The target is a putative pterin-4-alpha-carbinolamine dehydratase.

Target sequence: MNRLSASERQAALRELPGWLELEEREAIGRSYQFKDFSEAFGFMTRVALAAEKADHHPEWRNVYRTVDVVLTTHDAGGVTERDVKLAKAMDAIAERCGAR

Starting nanobody, numbered sequentially along the chain: EVQLVESGGGLVQPGGSLTLSCAASGFTLEFFPMAWYRQAPGKKRELVAYISTDGLKLYMKSVKGRFTISRDNAKNSVYLQMNSLRAEDTAVYYCAAYSDETDSEYWGQGTLVTVSS

All structures and outcomes here are computed predictions, plausible but not checked by measurement.

The first mutant is L58M/E101K, and relative to the starting design it is predicted to favor complex formation. In CDR2, M58 lies against target L20, L22, G29 and R30, just as the leucine did, and framework K64 picks up a contact with target E23. Position 101 in CDR3 has no lasting partner with either charge. Flexible methionine may settle into that patch more comfortably, but the contacts don't show which swap helps. This becomes the working design.

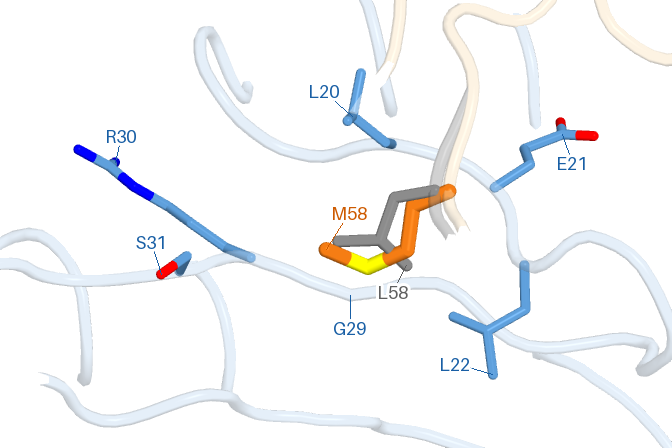
L58M beside target L20, L22, G29 and R30, with the old side chain in gray, the new one in orange and target residues in blue. Throughout, dashed lines are the polar contacts of just the one model drawn; some don't hold up in repeat predictions, and the text doesn't count them.

Scoring K57R/Y98D suggests much poorer predicted binding. In CDR2, R57 keeps the lysine's backbone hydrogen bond and packing with target E23 and adds a salt bridge. In CDR3, D98 stays against target Q33 and pairs with target R65 and R100. The only contact lost is a backbone hydrogen bond from binder T102 to target R65. On paper that is a good trade, so the contacts don't explain a drop this large. Neither swap is kept.

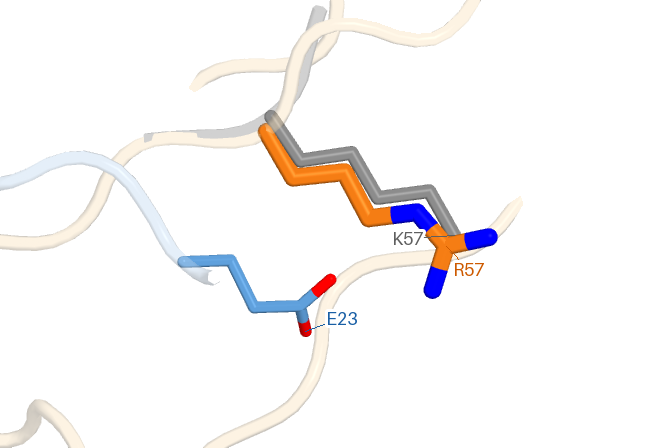
K57R next to target E23.

If I had to sum up the prediction for Y98R/D103K in a word, it'd be worse. R98 still rests on target Q33. Binder D103 only grazes target K35, R65 and R100 in the working design, whereas K103 makes a backbone hydrogen bond to R100 and presses against the like-charged K35. My reading is that two more positive charges on CDR3 are a poor match for this basic patch, even with a new backbone hydrogen bond from binder S99 to target Q33. The working design stays as it is.

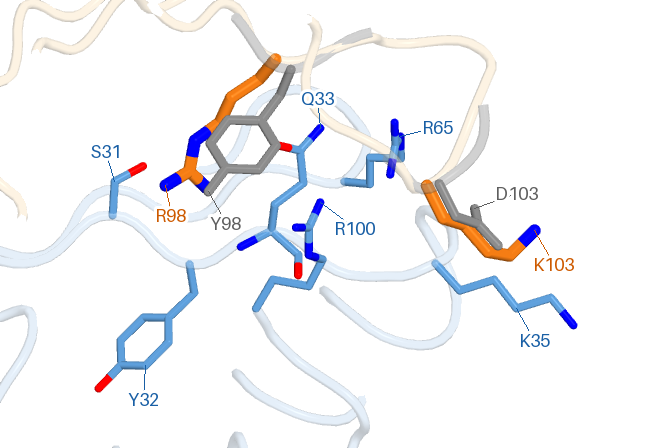
Y98R/D103K among target Q33, K35, R65 and R100.

Relative to the working design, D54E/T102E seems to leave modelled complex formation about the same. The longer acid at CDR2 position 54 keeps the salt bridge to target R61 and no longer sits close to the negative target D68, but binder T53 loses its hydrogen bond to R61. In CDR3, position 102 gives up its backbone hydrogen bond to target R65 and leans on target K35 instead. The gains and losses may simply cancel, and the swaps are not carried forward.

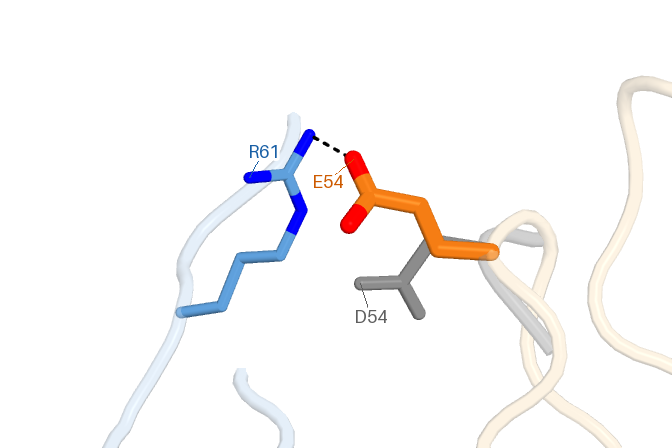
D54E beside target R61.

For L56F/K57F, the computed result is far poorer binding. In the working design, binder L56 nestles against target L22 and V70, while K57 runs alongside target E23, backbone bonded to backbone. The mutant can't be placed reliably on the target, so there are no new contacts to compare. Two adjacent rings may be too bulky for this close-fitting part of CDR2, though that is a guess. Both swaps are dropped.

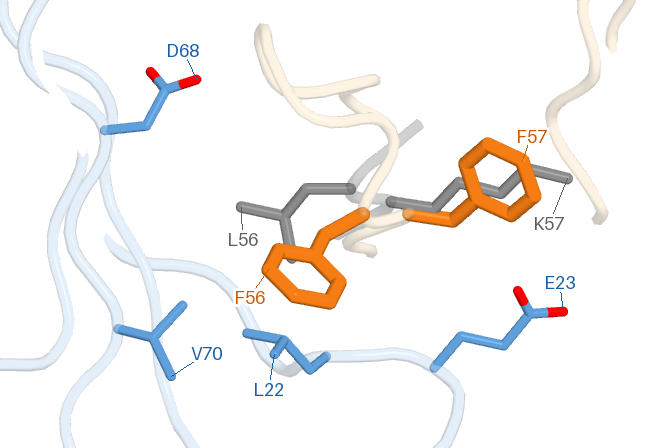
L56F/K57F with target L22, E23, D68 and V70.

D54Y/D103W gets a one-word forecast of better. Y54 still lies against target R61, giving up the salt bridge, and offers target D68 a hydrogen bond where the aspartate offered a like charge. W103 spreads over target Q33, F34, K35 and R100 and makes a backbone hydrogen bond to R100, covering a surface that D103 hardly reached. A broad ring suits the long stems of lysine and arginine.

Elsewhere, binder L56 shifts from target V70 to D68, and binder T53 and T102 lose their hydrogen bonds to target R61 and R65. Either aromatic swap could account for the gain, and both join L58M/E101K in the working design.

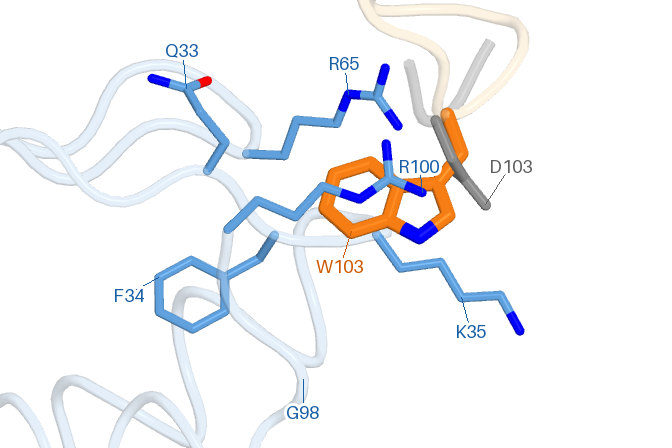
D103W with target Q33, F34, K35 and R100.

Compared with that updated design, K57R/W103L is expected to disfavor complex formation. R57 again adds a salt bridge to target E23. L103, however, reaches only target K35, losing the tryptophan's contacts with Q33, F34 and R100. The likely lesson is that this site needs breadth as well as hydrophobicity, although the arginine may share the blame. K57 and W103 stay.

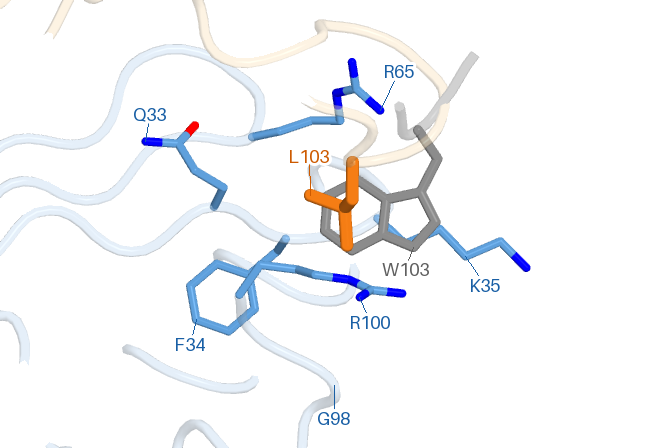
W103L against target Q33, F34, K35 and R100.

Scoring M58F/W103Y points to poorer predicted binding. F58 keeps the methionine's partners and also reaches target V70, but its neighbors suffer: binder L56 comes off target L22, and binder Y59 loses its hydrogen bond to target E23. Y103 holds on to target F34, K35 and R100 and bonds to the backbone of target G98, yet misses Q33. A rigid ring at 58 may disturb CDR2, a smaller ring at 103 may cover too little, or both. The mutant is set aside.

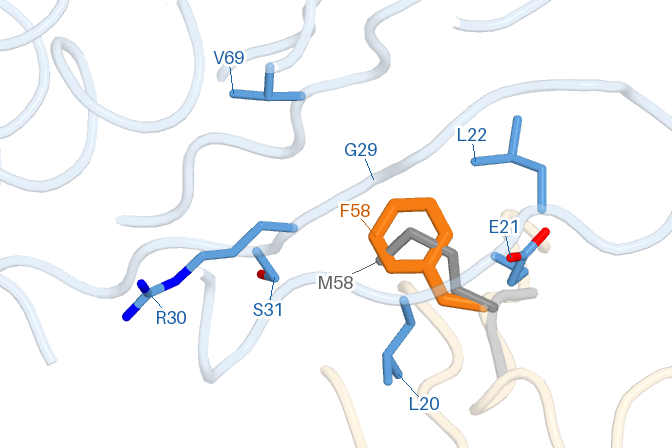
M58F among target L20, L22, G29 and R30.

In a word, the prediction for Y59I/Y98D is neutral. In CDR2, I59 preserves the backbone hydrogen bond with target E21 but loses the tyrosine's hydrogen bond and packing with target E23, and binder M58 slips off target L22. Meanwhile D98 stays on target Q33, and both it and binder E105 form salt bridges to target R100. A gain in CDR3 could be offsetting a loss in CDR2. The working design is unchanged.

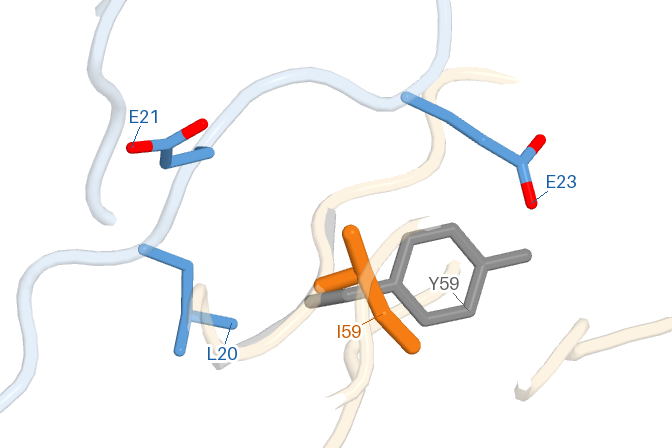
Y59I near target L20, E21 and E23.

Relative to the working design, K57R/Y59I appears to leave predicted complex formation essentially unaffected. R57 forms salt bridges with target E23 and E24 but loses the backbone hydrogen bond to E23. I59 keeps its backbone bond to target E21 and here touches E23, though it has no hydroxyl to bond with it. Binder L56 regains target V70 while M58 loses target L22. The extra charge pairs bring no net benefit, and neither swap is taken up.

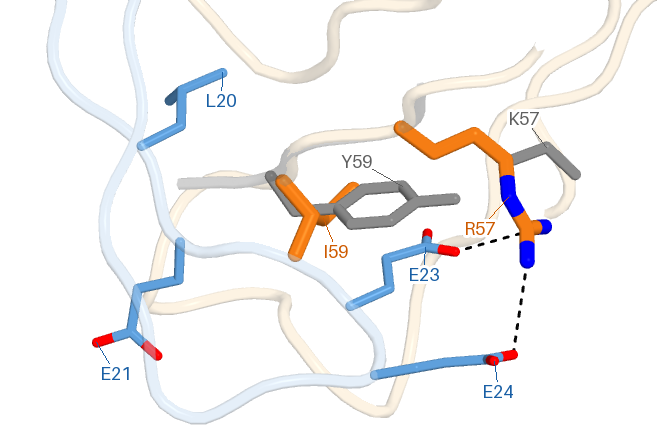
K57R/Y59I alongside target E21, E23 and E24.

The calculation for S99Y/D100V suggests roughly unchanged binding. Y99 makes the same backbone hydrogen bond to target R65 as the serine and adds packing on target Q33 and R65. Binder D100 only brushes target Y64 and R65, and V100 has no persistent contact. Binder K64 also gains a hydrogen bond to the backbone of target R25. The added contacts don't translate into an improvement, so the working design stands.

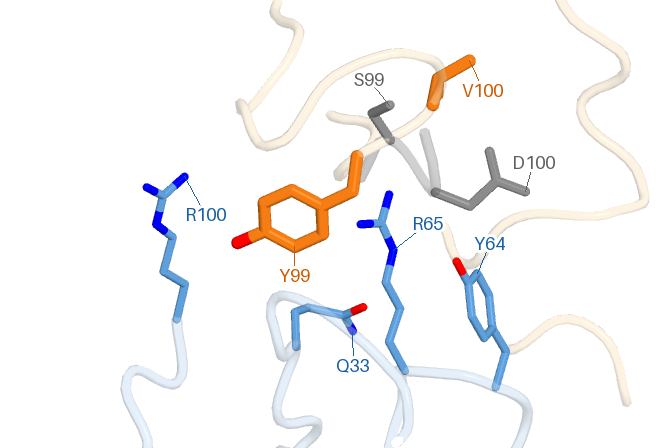
S99Y/D100V with target Q33, Y64, R65 and R100.

To sum up the prediction for Y50K/Y98R, I need two words: much worse. In CDR2, Y50 both packs against and hydrogen bonds to target S31 and D68, whereas K50 scarcely reaches target L20 and S31. Binder L56 also loses target D68, and M58 loses target R30. R98 keeps target Q33 but sits against the like-charged target R100. Losing a well-fitted ring and adding repulsion could both contribute, and the pair is discarded.

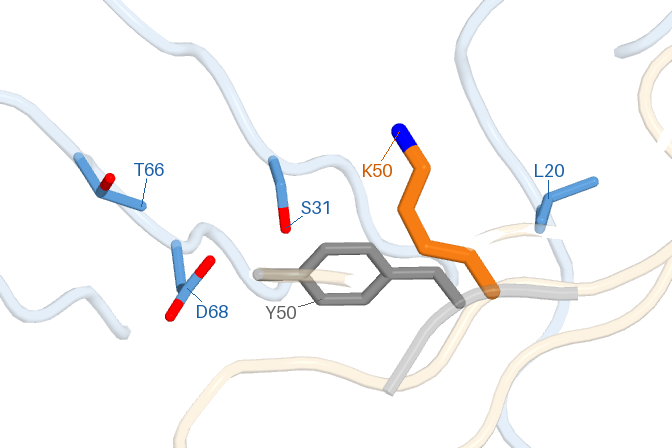
Y50K facing target L20, S31, T66 and D68.

Against the working design, Y98D/D100V is predicted to favor complex formation. D98 retains the contact with target Q33 and adds a salt bridge to target R100, while V100 replaces a marginal contact with none that lasts. Binder E105 now touches target R100 and framework L47 reaches target G18, though W103 loses its backbone hydrogen bond to R100.

An acid makes sense beside this basic patch, but the same Y98D appears in a far worse mutant with K57R, before Y54 and W103 are present, and in a neutral one with Y59I. D100V is likewise part of a neutral pair, so the benefit seems to depend on context. Both swaps enter the working design.

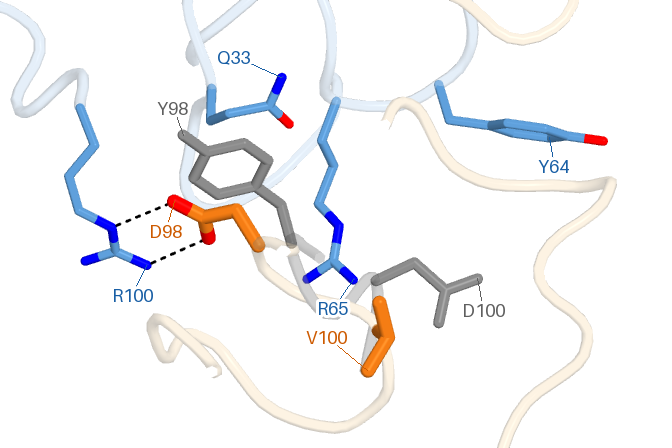
Y98D/D100V near target Q33, Y64, R65 and R100.

Scoring S52F/S99T suggests a steep fall in predicted binding. The small S52 in CDR2 only skims target D68, but F52 lands on target S31 and D68, the very residues binder Y50 uses. Y50 loses its hydrogen bond and packing with D68, and binder L56 loses D68 too. T99 keeps the backbone bond to target R65, which binder V100 and W103 now also touch. I suspect the new ring crowds out better contacts, although it isn't tested alone. Neither swap survives.

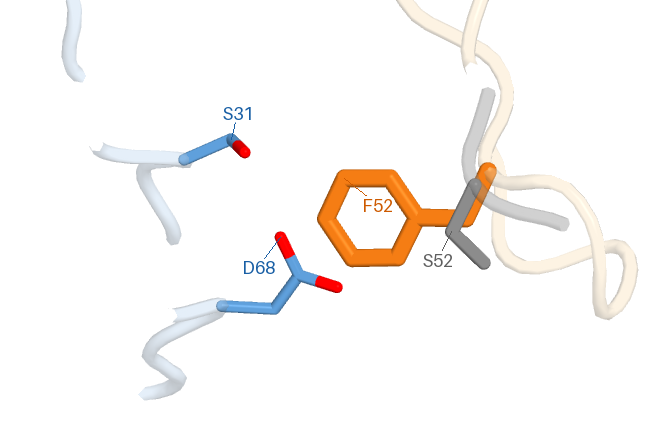
S52F beside target S31 and D68.

My short verdict on P33S/L56H, as modelled, is far worse. CDR1 position 33 is at the fringe of the interface as either proline or serine. H56 keeps target L22 but not D68, and other packing goes as well: binder Y50 on target D68, K64 on target E21 and W103 on target Q33. New contacts from binder T102 and W103 to target R65 don't make up for it. Polar histidine may fit the leucine's place badly, or proline may be holding the loop in shape. The working design is retained.

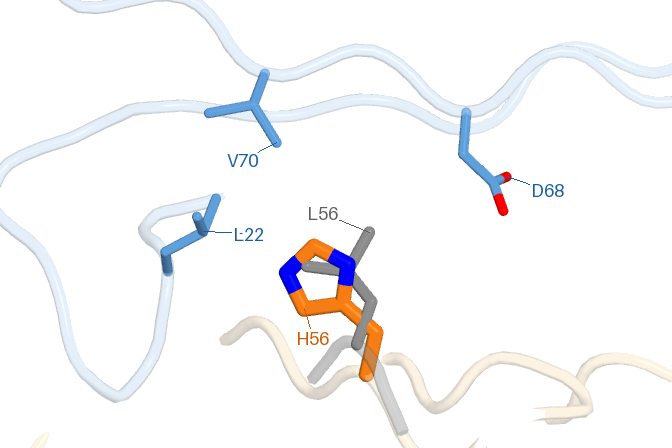
L56H with target L22, D68 and V70.

Relative to the working design, P33G/M58L is predicted to strongly disfavor complex formation. G33 loses even the proline's faint contact with target Q33 and T66. L58, the starting residue, keeps target L20, L22 and G29 but not R30. Binder L56 loses target D68, while W103 gains target R65. These changes look modest for such a drop. Both mutants that remove binder P33 fare very badly, which hints that its rigidity matters, but each also alters CDR2. These swaps are left behind.

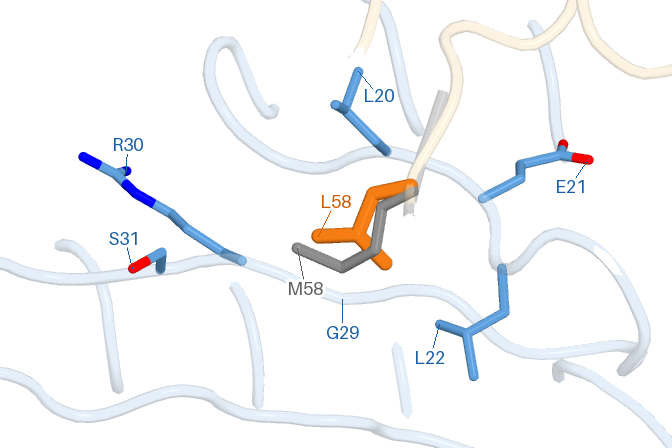
M58L among target L20, L22, G29 and R30.

The best design overall is D54Y/L58M/Y98D/D100V/E101K/D103W. It is predicted to bind far better than the start, and its interface is modelled with confidence.

Final sequence: EVQLVESGGGLVQPGGSLTLSCAASGFTLEFFPMAWYRQAPGKKRELVAYISTYGLKMYMKSVKGRFTISRDNAKNSVYLQMNSLRAEDTAVYYCAADSVKTWSEYWGQGTLVTVSS

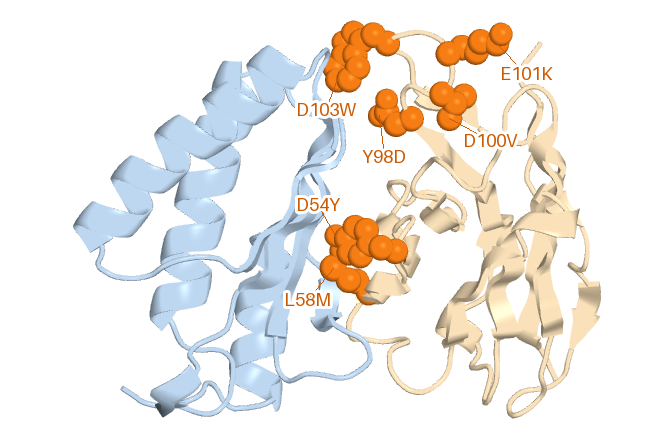
The whole final complex, with the target in pale blue, the binder in pale orange and side chains that differ from the start as orange spheres.

For this target, the predictions favor a CDR2 that runs along the strand around target L20 to L22, with binder 57 and 59 making backbone hydrogen bonds to target E23 and E21. Those two positions tolerate some change, while 56 and 58 do best with non-aromatic hydrophobics, here leucine and methionine. Tyrosines at 50 and 54 combine packing with hydrogen bonds to target D68. From the framework, L47 covers target L20, and K61 and K64 pair with target E21, though none of the three is varied.

In CDR3, the predictions favor a broad tryptophan at 103 over target Q33, F34, K35 and R100, a backbone bond from 99 to target R65 and, in the final context, an acid at 98 facing target R100. Since all swaps come in pairs, the warnings are inferences: avoid positive charges at binder 98 and 103, phenylalanine at 52 or 56 to 58, and replacing Y50, L56 or P33. Extra salt bridges alone, like those from R57, are no reliable sign of better predicted binding.